Nanobody replacements against a DUF1488 domain-containing protein

The nanobody covers a patch of strands and neighbouring loops on a DUF1488 domain-containing protein from Hyphomicrobiales, a surface that mixes charged and aromatic side chains. The structures and binding effects described here, however plausible, are computed rather than measured.

Target sequence: MMAISFPNTSRSYDPLKRCVRFWGYDSTFEISFYLAEDALQKFSPQPQMDEAVSLSVFDGNRKRIERAAHAAYERQRRSFYMLSKADF

Starting nanobody: EVQLVESGGGLVQAGGSLRLSCAASGFTLSGADTTWYRQAPGKEREWVAAIDRRGSTTYADSVKGRFTISRDNSKNTVYLQMNSLKPEDTAVYYCNVDVRIGPGEYQDYWGQGTQVTVSS

Backbone model:
């Protein structure tokens, strides 16, 4: 039984932080996850990783990303996570 | 009005230490996730460390074991203790807070930055 769930497909790109933000929920507590650009590049190497490409790569790898987010949450319960290529 | 003010930067020799402060007004840091970023000249802004609203900390691999993030709720201030500094740590250091304004909705706030220069 999972302690954290991802009940919707919301995500957003942050160009200054160069990451895709998404959220998980532990009961009513909202948990912030950021997927770093180096993880996106690992999934699909691209010459440029703009917003449209970043979100497309994220969407195509959502199940894999959510599994990594779940594992990170189970390892150490926090409210903020920066997931990088090392987490995959 | 939310305001973040960094301080504690300066010039230091390699191997030295500095302690940065991020003092907040207009909201309470204990209820938010606070992050330090840094930006060297000509480079992209880089995530350094975070302390979440539960008090848990996480660090970029490049600073693990050398930097420590902490929060003093009585002073509404987050600190970054930087030890064993290297020339590659030279950057403007920024404090960042995402303030939740609704489910999955956040307002992003940044301080003005404080310069850290590490000479060899």
């Amino acid at each position: 039984m999972m302690a954290i769930s991802f009940p919707n497909t919301s995500r957003s790109y942050d160009p200054l932080k160069r990451c895709v933000r998404f959220w998980g929920y532990d009961s009513t507590f909202e948990i912030s996850f950021y997927l770093a650009e180096d993880a996106l590049q690992k999934f699909s190497p691209q010459p440029q990783m703009d917003e449209a490409v970043s979100l497309s790569v994220f969407d195509g790898n959502r199940k894999r990303i959510e599994r990594a987010a779940h594992a990170a949450y189970e390892r150490q319960r926090r409210s903020f996570y920066m997931l990088s290529k090392a987490d995959f | 009005e939310v305001q973040l003010v960094e301080s504690g930067g300066g010039l230091v020799q390699a191997g030295g230490s500095l302690r940065l402060s991020c003092a907040a007004s207009g909201f309470t840091l204990s209820g938010a996730d606070t992050t330090w970023y840094r930006q060297a000249p000509g480079k992209e802004r880089e995530w350094v460390a975070a302390i979440d609203r539960r008090g848990s900390t996480t660090y970029a691999d490049s600073v693990k074991g050398r930097f420590t993030i902490s929060r003093d709720n009585s002073k509404n201030t987050v600190y970054l203790q930087m030890n064993s500094l290297k020339p590659e740590d030279t950057a403007v250091y920024y404090c960042n807070v995402d303030v939740r304004i609704g489910p999955g909705e956040y307002q992003d706030y940044w301080g003005q930055g404080t310069q850290v220069t590490v000479s060899s």

Numbering is sequential along each chain. Every replacement is made in the nanobody, and each mutant is compared with the working design, the best so far.

In CDR2, T58 rests against target F80. With T58L, does the binder become less sticky?

Prediction: No, it becomes stickier. Leucine lies against target R78, F80 and M82, and binder T57 gains a backbone hydrogen bond to R78. The larger nonpolar side chain probably covers this greasy patch better. T58L joins the working design.

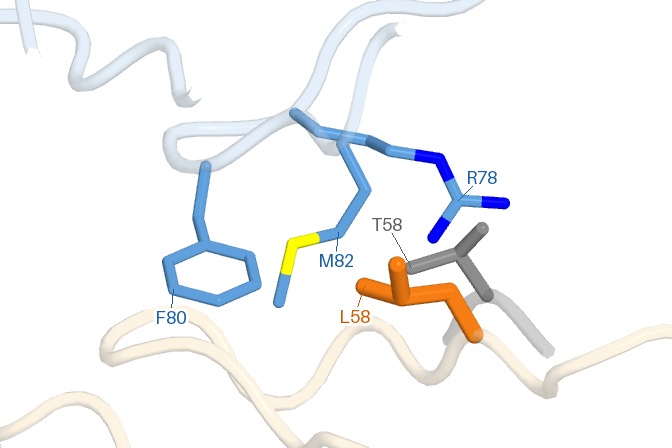
T58L beside target R78, F80 and M82, with the old side chain gray, the new one orange and target residues blue. Dashes in these pictures mark polar contacts in a single prediction; the text follows the consensus of the predictions, so the two can differ.

N96 in CDR3 hydrogen-bonds to target K17. Does binding go down with N96R?

Prediction: Yes, it drops. Arginine only grazes target D14 and L16, and the binder shifts position. A long, positive side chain is probably a poor neighbour for the lysine.

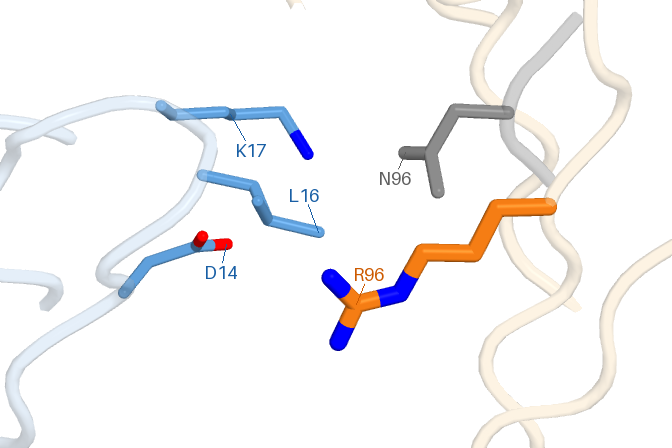
N96R with target D14, L16 and K17.

P103 in CDR3 just brushes target E30. Is P103I stronger, weaker or unchanged as a binder?

Prediction: No real change. Isoleucine makes only glancing contact with target Y25 and E30, apparently too little to matter. Proline stays.

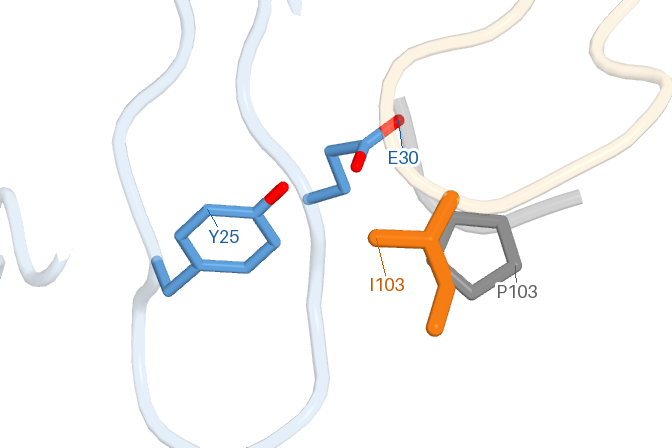
P103I with target Y25 and E30.

Y106 in CDR3 lies against target R21, W23 and E30 and hydrogen-bonds to E30 and S32. Y106F would impair recognition: true?

Prediction: True, recognition suffers. Phenylalanine still meets R21 and W23, but lacks the hydroxyl for those hydrogen bonds, which likely explains the loss.

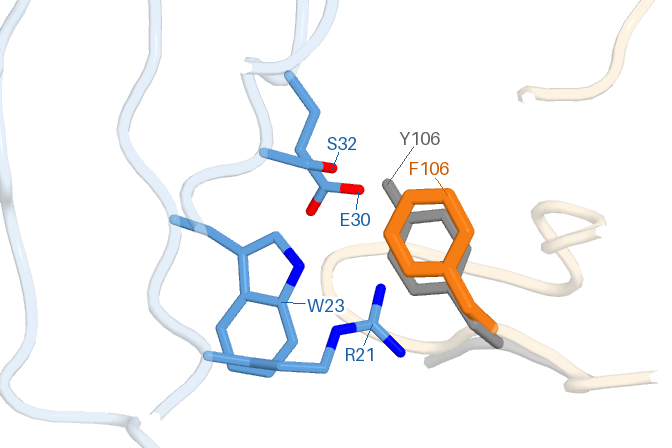
Y106F with target R21, W23, E30 and S32.

S56 in CDR2 hydrogen-bonds to target R78. Is S56D predicted to bind more strongly?

Prediction: Yes, it appears stronger. Aspartate forms a salt bridge with R78, hydrogen-bonds to the target's S79 backbone and contacts F80. The charge pairing probably outweighs contacts lost elsewhere, including binder D52's bond to that same backbone. S56D is carried forward.

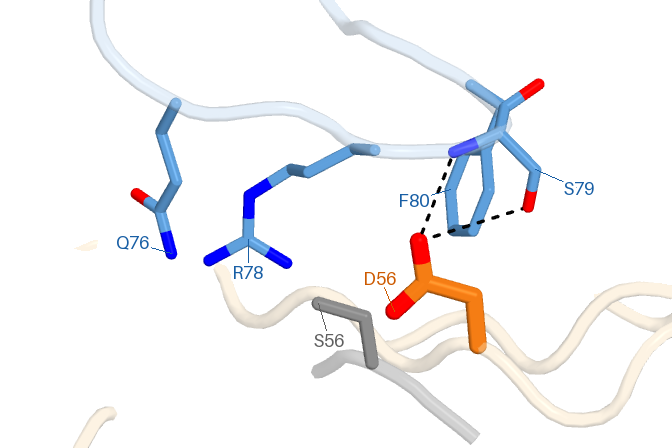
S56D with target Q76, R78, S79 and F80.

Y106 now sits against target R21 and W23 and hydrogen-bonds to E30. Does Y106I make the binder less sticky?

Prediction: Yes, far less sticky. Isoleucine keeps only the R21 contact, and binder D56 loses its salt bridge. Since phenylalanine costs less, the ring against W23 seems to matter as well as the hydroxyl.

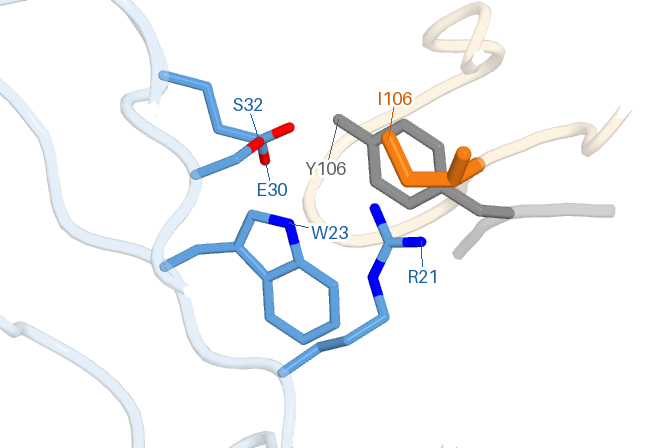
Y106I with target R21, W23, E30 and S32.

D52 in CDR2 hydrogen-bonds to target S79 and touches F80. If D52E is introduced, does binding go down?

Prediction: Yes, it falls. Glutamate keeps both interactions and also presses against S79, so the contacts do not explain the decline.

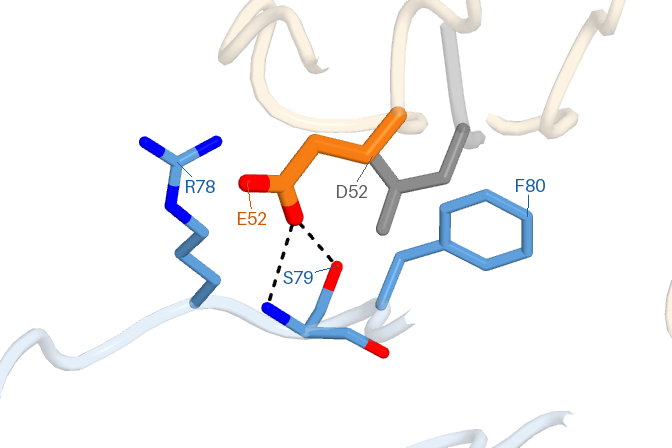
D52E with target R78, S79 and F80.

The backbone of G104 in CDR3 hydrogen-bonds to target E30. Which bin suits G104I: stronger, weaker or no change?

Prediction: Much weaker. Isoleucine meets target W23, and its backbone bonds to target S12 instead of E30. Glycine may permit a loop shape that a branched side chain resists.

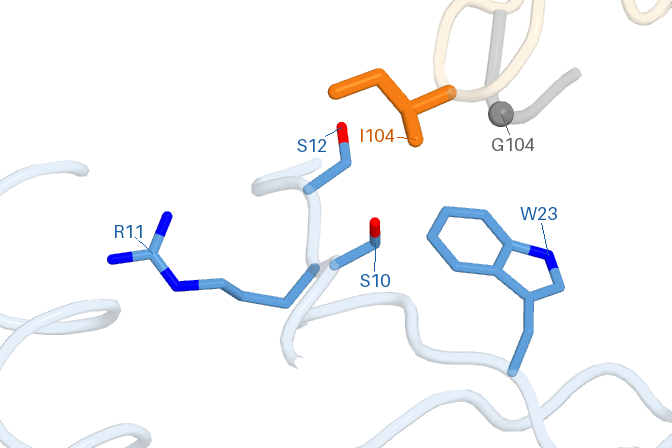
G104I with target S10, R11, S12 and W23, the old binder overlaid on the new pose.

D98 in CDR3 forms salt bridges with target K17 and R21. Is it true that D98I would impair recognition?

Prediction: True, and severely. Isoleucine makes no lasting contact with the target, and binder D56 also loses its salt bridge. The two basic target residues probably need an acidic partner here.

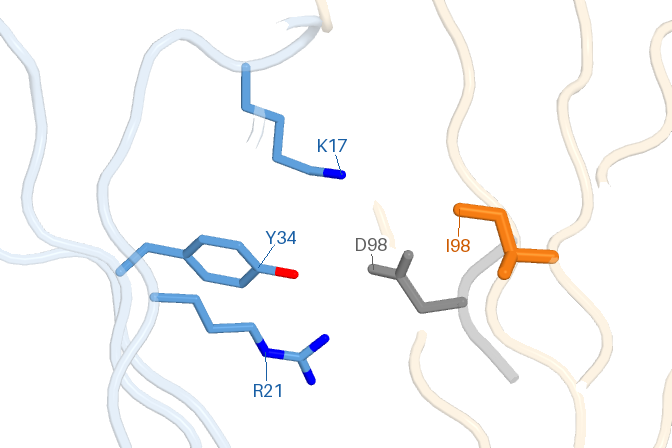
D98I with target K17, R21 and Y34.

G104 still holds its backbone bond to target E30. Is G104Y predicted to bind more strongly?

Prediction: No, it appears weaker. Tyrosine hydrogen-bonds to target N8 and lies against S10, W23 and Y25, but the E30 bond is gone. The new contacts may soften the loss relative to isoleucine without repaying it.

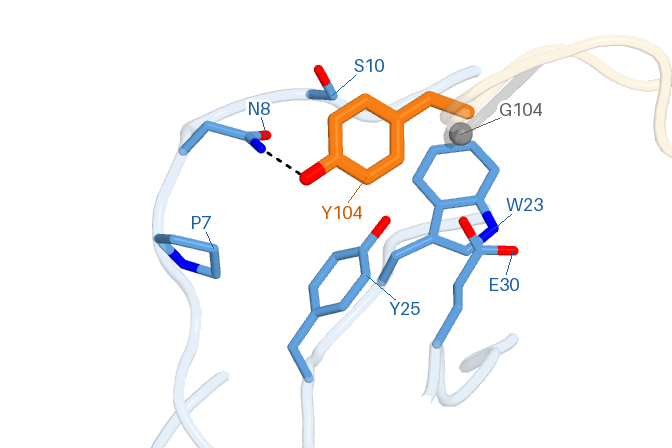
G104Y with target P7, N8, S10, W23, Y25 and E30.

D56 pairs with target R78, touches F80 and bonds to the S79 backbone. Is the D56T mutant less sticky?

Prediction: Yes, less sticky. Threonine merely rests against R78. Losing the salt bridge and backbone bond is the likely cost.

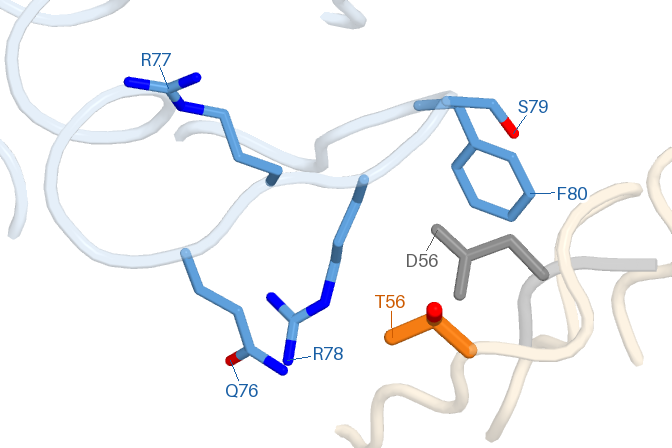
D56T with target Q76, R77, R78, S79 and F80.

R54 in CDR2 hydrogen-bonds to the backbone of target E30 and leans on S79. Does R54N bring binding down?

Prediction: Yes, it drops. Asparagine scarcely reaches S79, and binder D56 loses its salt bridge and its bond to the S79 backbone. Arginine's reach may help hold this loop in place.

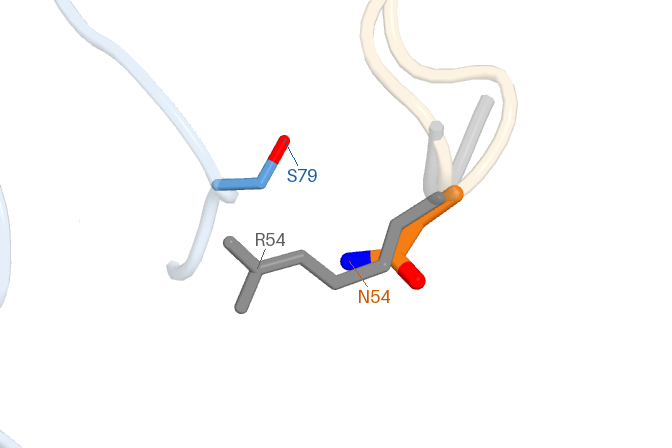
R54N with target S79, the old binder overlaid on the new pose.

D56 keeps its contacts with target R78, S79 and F80. Sort D56E as stronger, weaker or no change.

Prediction: Weaker. Glutamate hydrogen-bonds to target Q76 and touches R78, but forms neither the salt bridge nor the S79 bond. Charge alone seems insufficient when the side chain is longer.

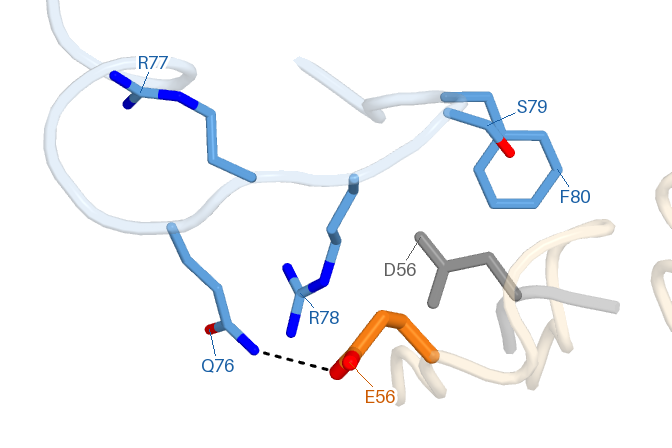
D56E with target Q76, R77, R78, S79 and F80.

From the same D56, salt-bridged to target R78, D56N would impair recognition. True?

Prediction: True, it is impaired. Asparagine is about the size of aspartate but neutral, and retains only simple contact with R78. The position apparently needs both the charge and the short reach.

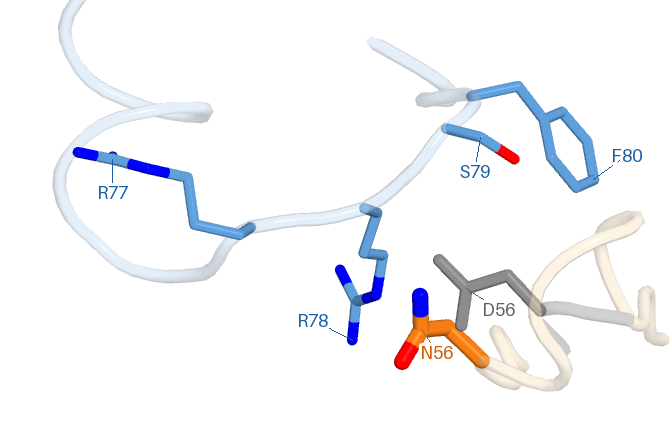
D56N with target R77, R78, S79 and F80.

T57 in CDR2 hydrogen-bonds through its backbone to target R78. Is T57I predicted to bind more strongly?

Prediction: Yes, it appears stronger. Isoleucine keeps that bond and adds no target contact, so the contacts leave the gain unexplained. T57I enters the working design.

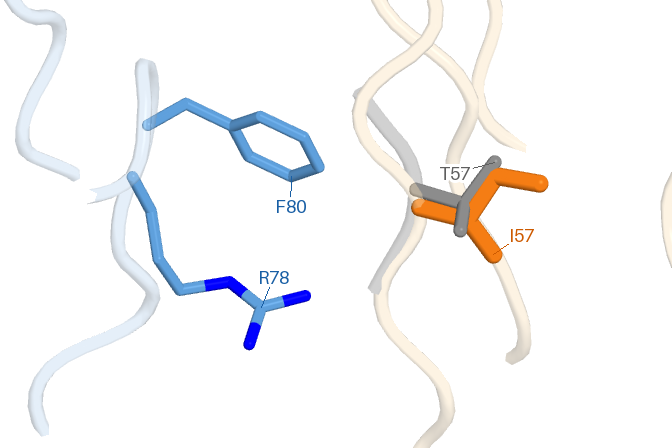
T57I with target R78 and F80.

D52 still bonds to target S79 and touches F80. With D52H, does the binder become less sticky?

Prediction: No, about equally sticky. Histidine lies against S79 and F80 without the hydrogen bond. Binder R54 gains a bond to S79 and contact with target F29, while binder D56 loses its salt bridge, and these changes may cancel. Aspartate stays.

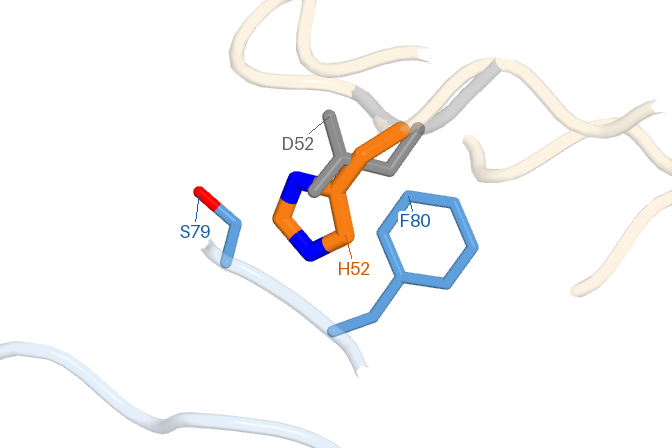
D52H with target S79 and F80.

V99 in CDR3 has no persistent target contact. Does binding go down with V99I?

Prediction: No, it holds steady. Isoleucine does not engage the target either, which probably explains the indifference. Valine stays.

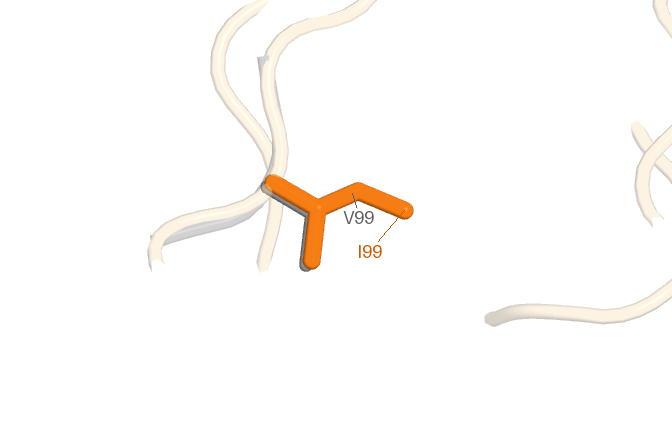
V99I, with no target residue close enough to be drawn.

The best design overall carries S56D/T57I/T58L. It is predicted to bind far better than the starting nanobody, and its interface is modelled with confidence.

Final nanobody: EVQLVESGGGLVQAGGSLRLSCAASGFTLSGADTTWYRQAPGKEREWVAAIDRRGDILYADSVKGRFTISRDNSKNTVYLQMNSLKPEDTAVYYCNVDVRIGPGEYQDYWGQGTQVTVSS

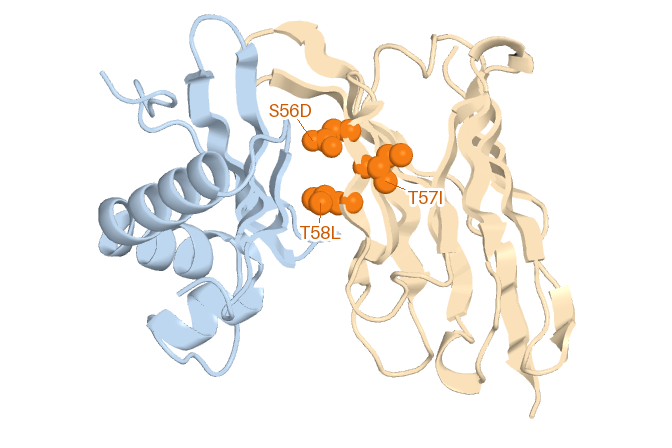
The final complex, with the target pale blue, the binder pale orange and the side chains that differ from the start as orange spheres.

Against this target, the predictions favor a CDR2 fitted to the surface formed by R78, S79, F80 and M82. In the binder, that means a short acid at 56, a nonpolar leucine at 58, a long arginine at 54 and, for reasons the contacts do not reveal, isoleucine at 57. Position 52 accepts aspartate or histidine better than glutamate.

In CDR3, they favor an acid at 98 for target K17 and R21, a neutral hydrogen-bonding asparagine at 96, glycine at 104 for the backbone bond to target E30, and tyrosine at 106, with its ring against target W23 and its hydroxyl available to E30. Binder positions 99 and 103 tolerate isoleucine without benefit. The changes to avoid are lengthening or neutralizing the acid at 56, shortening 54, putting arginine at 96 or a bulky residue at 104, removing the charge at 98, and stripping the hydroxyl or ring from 106.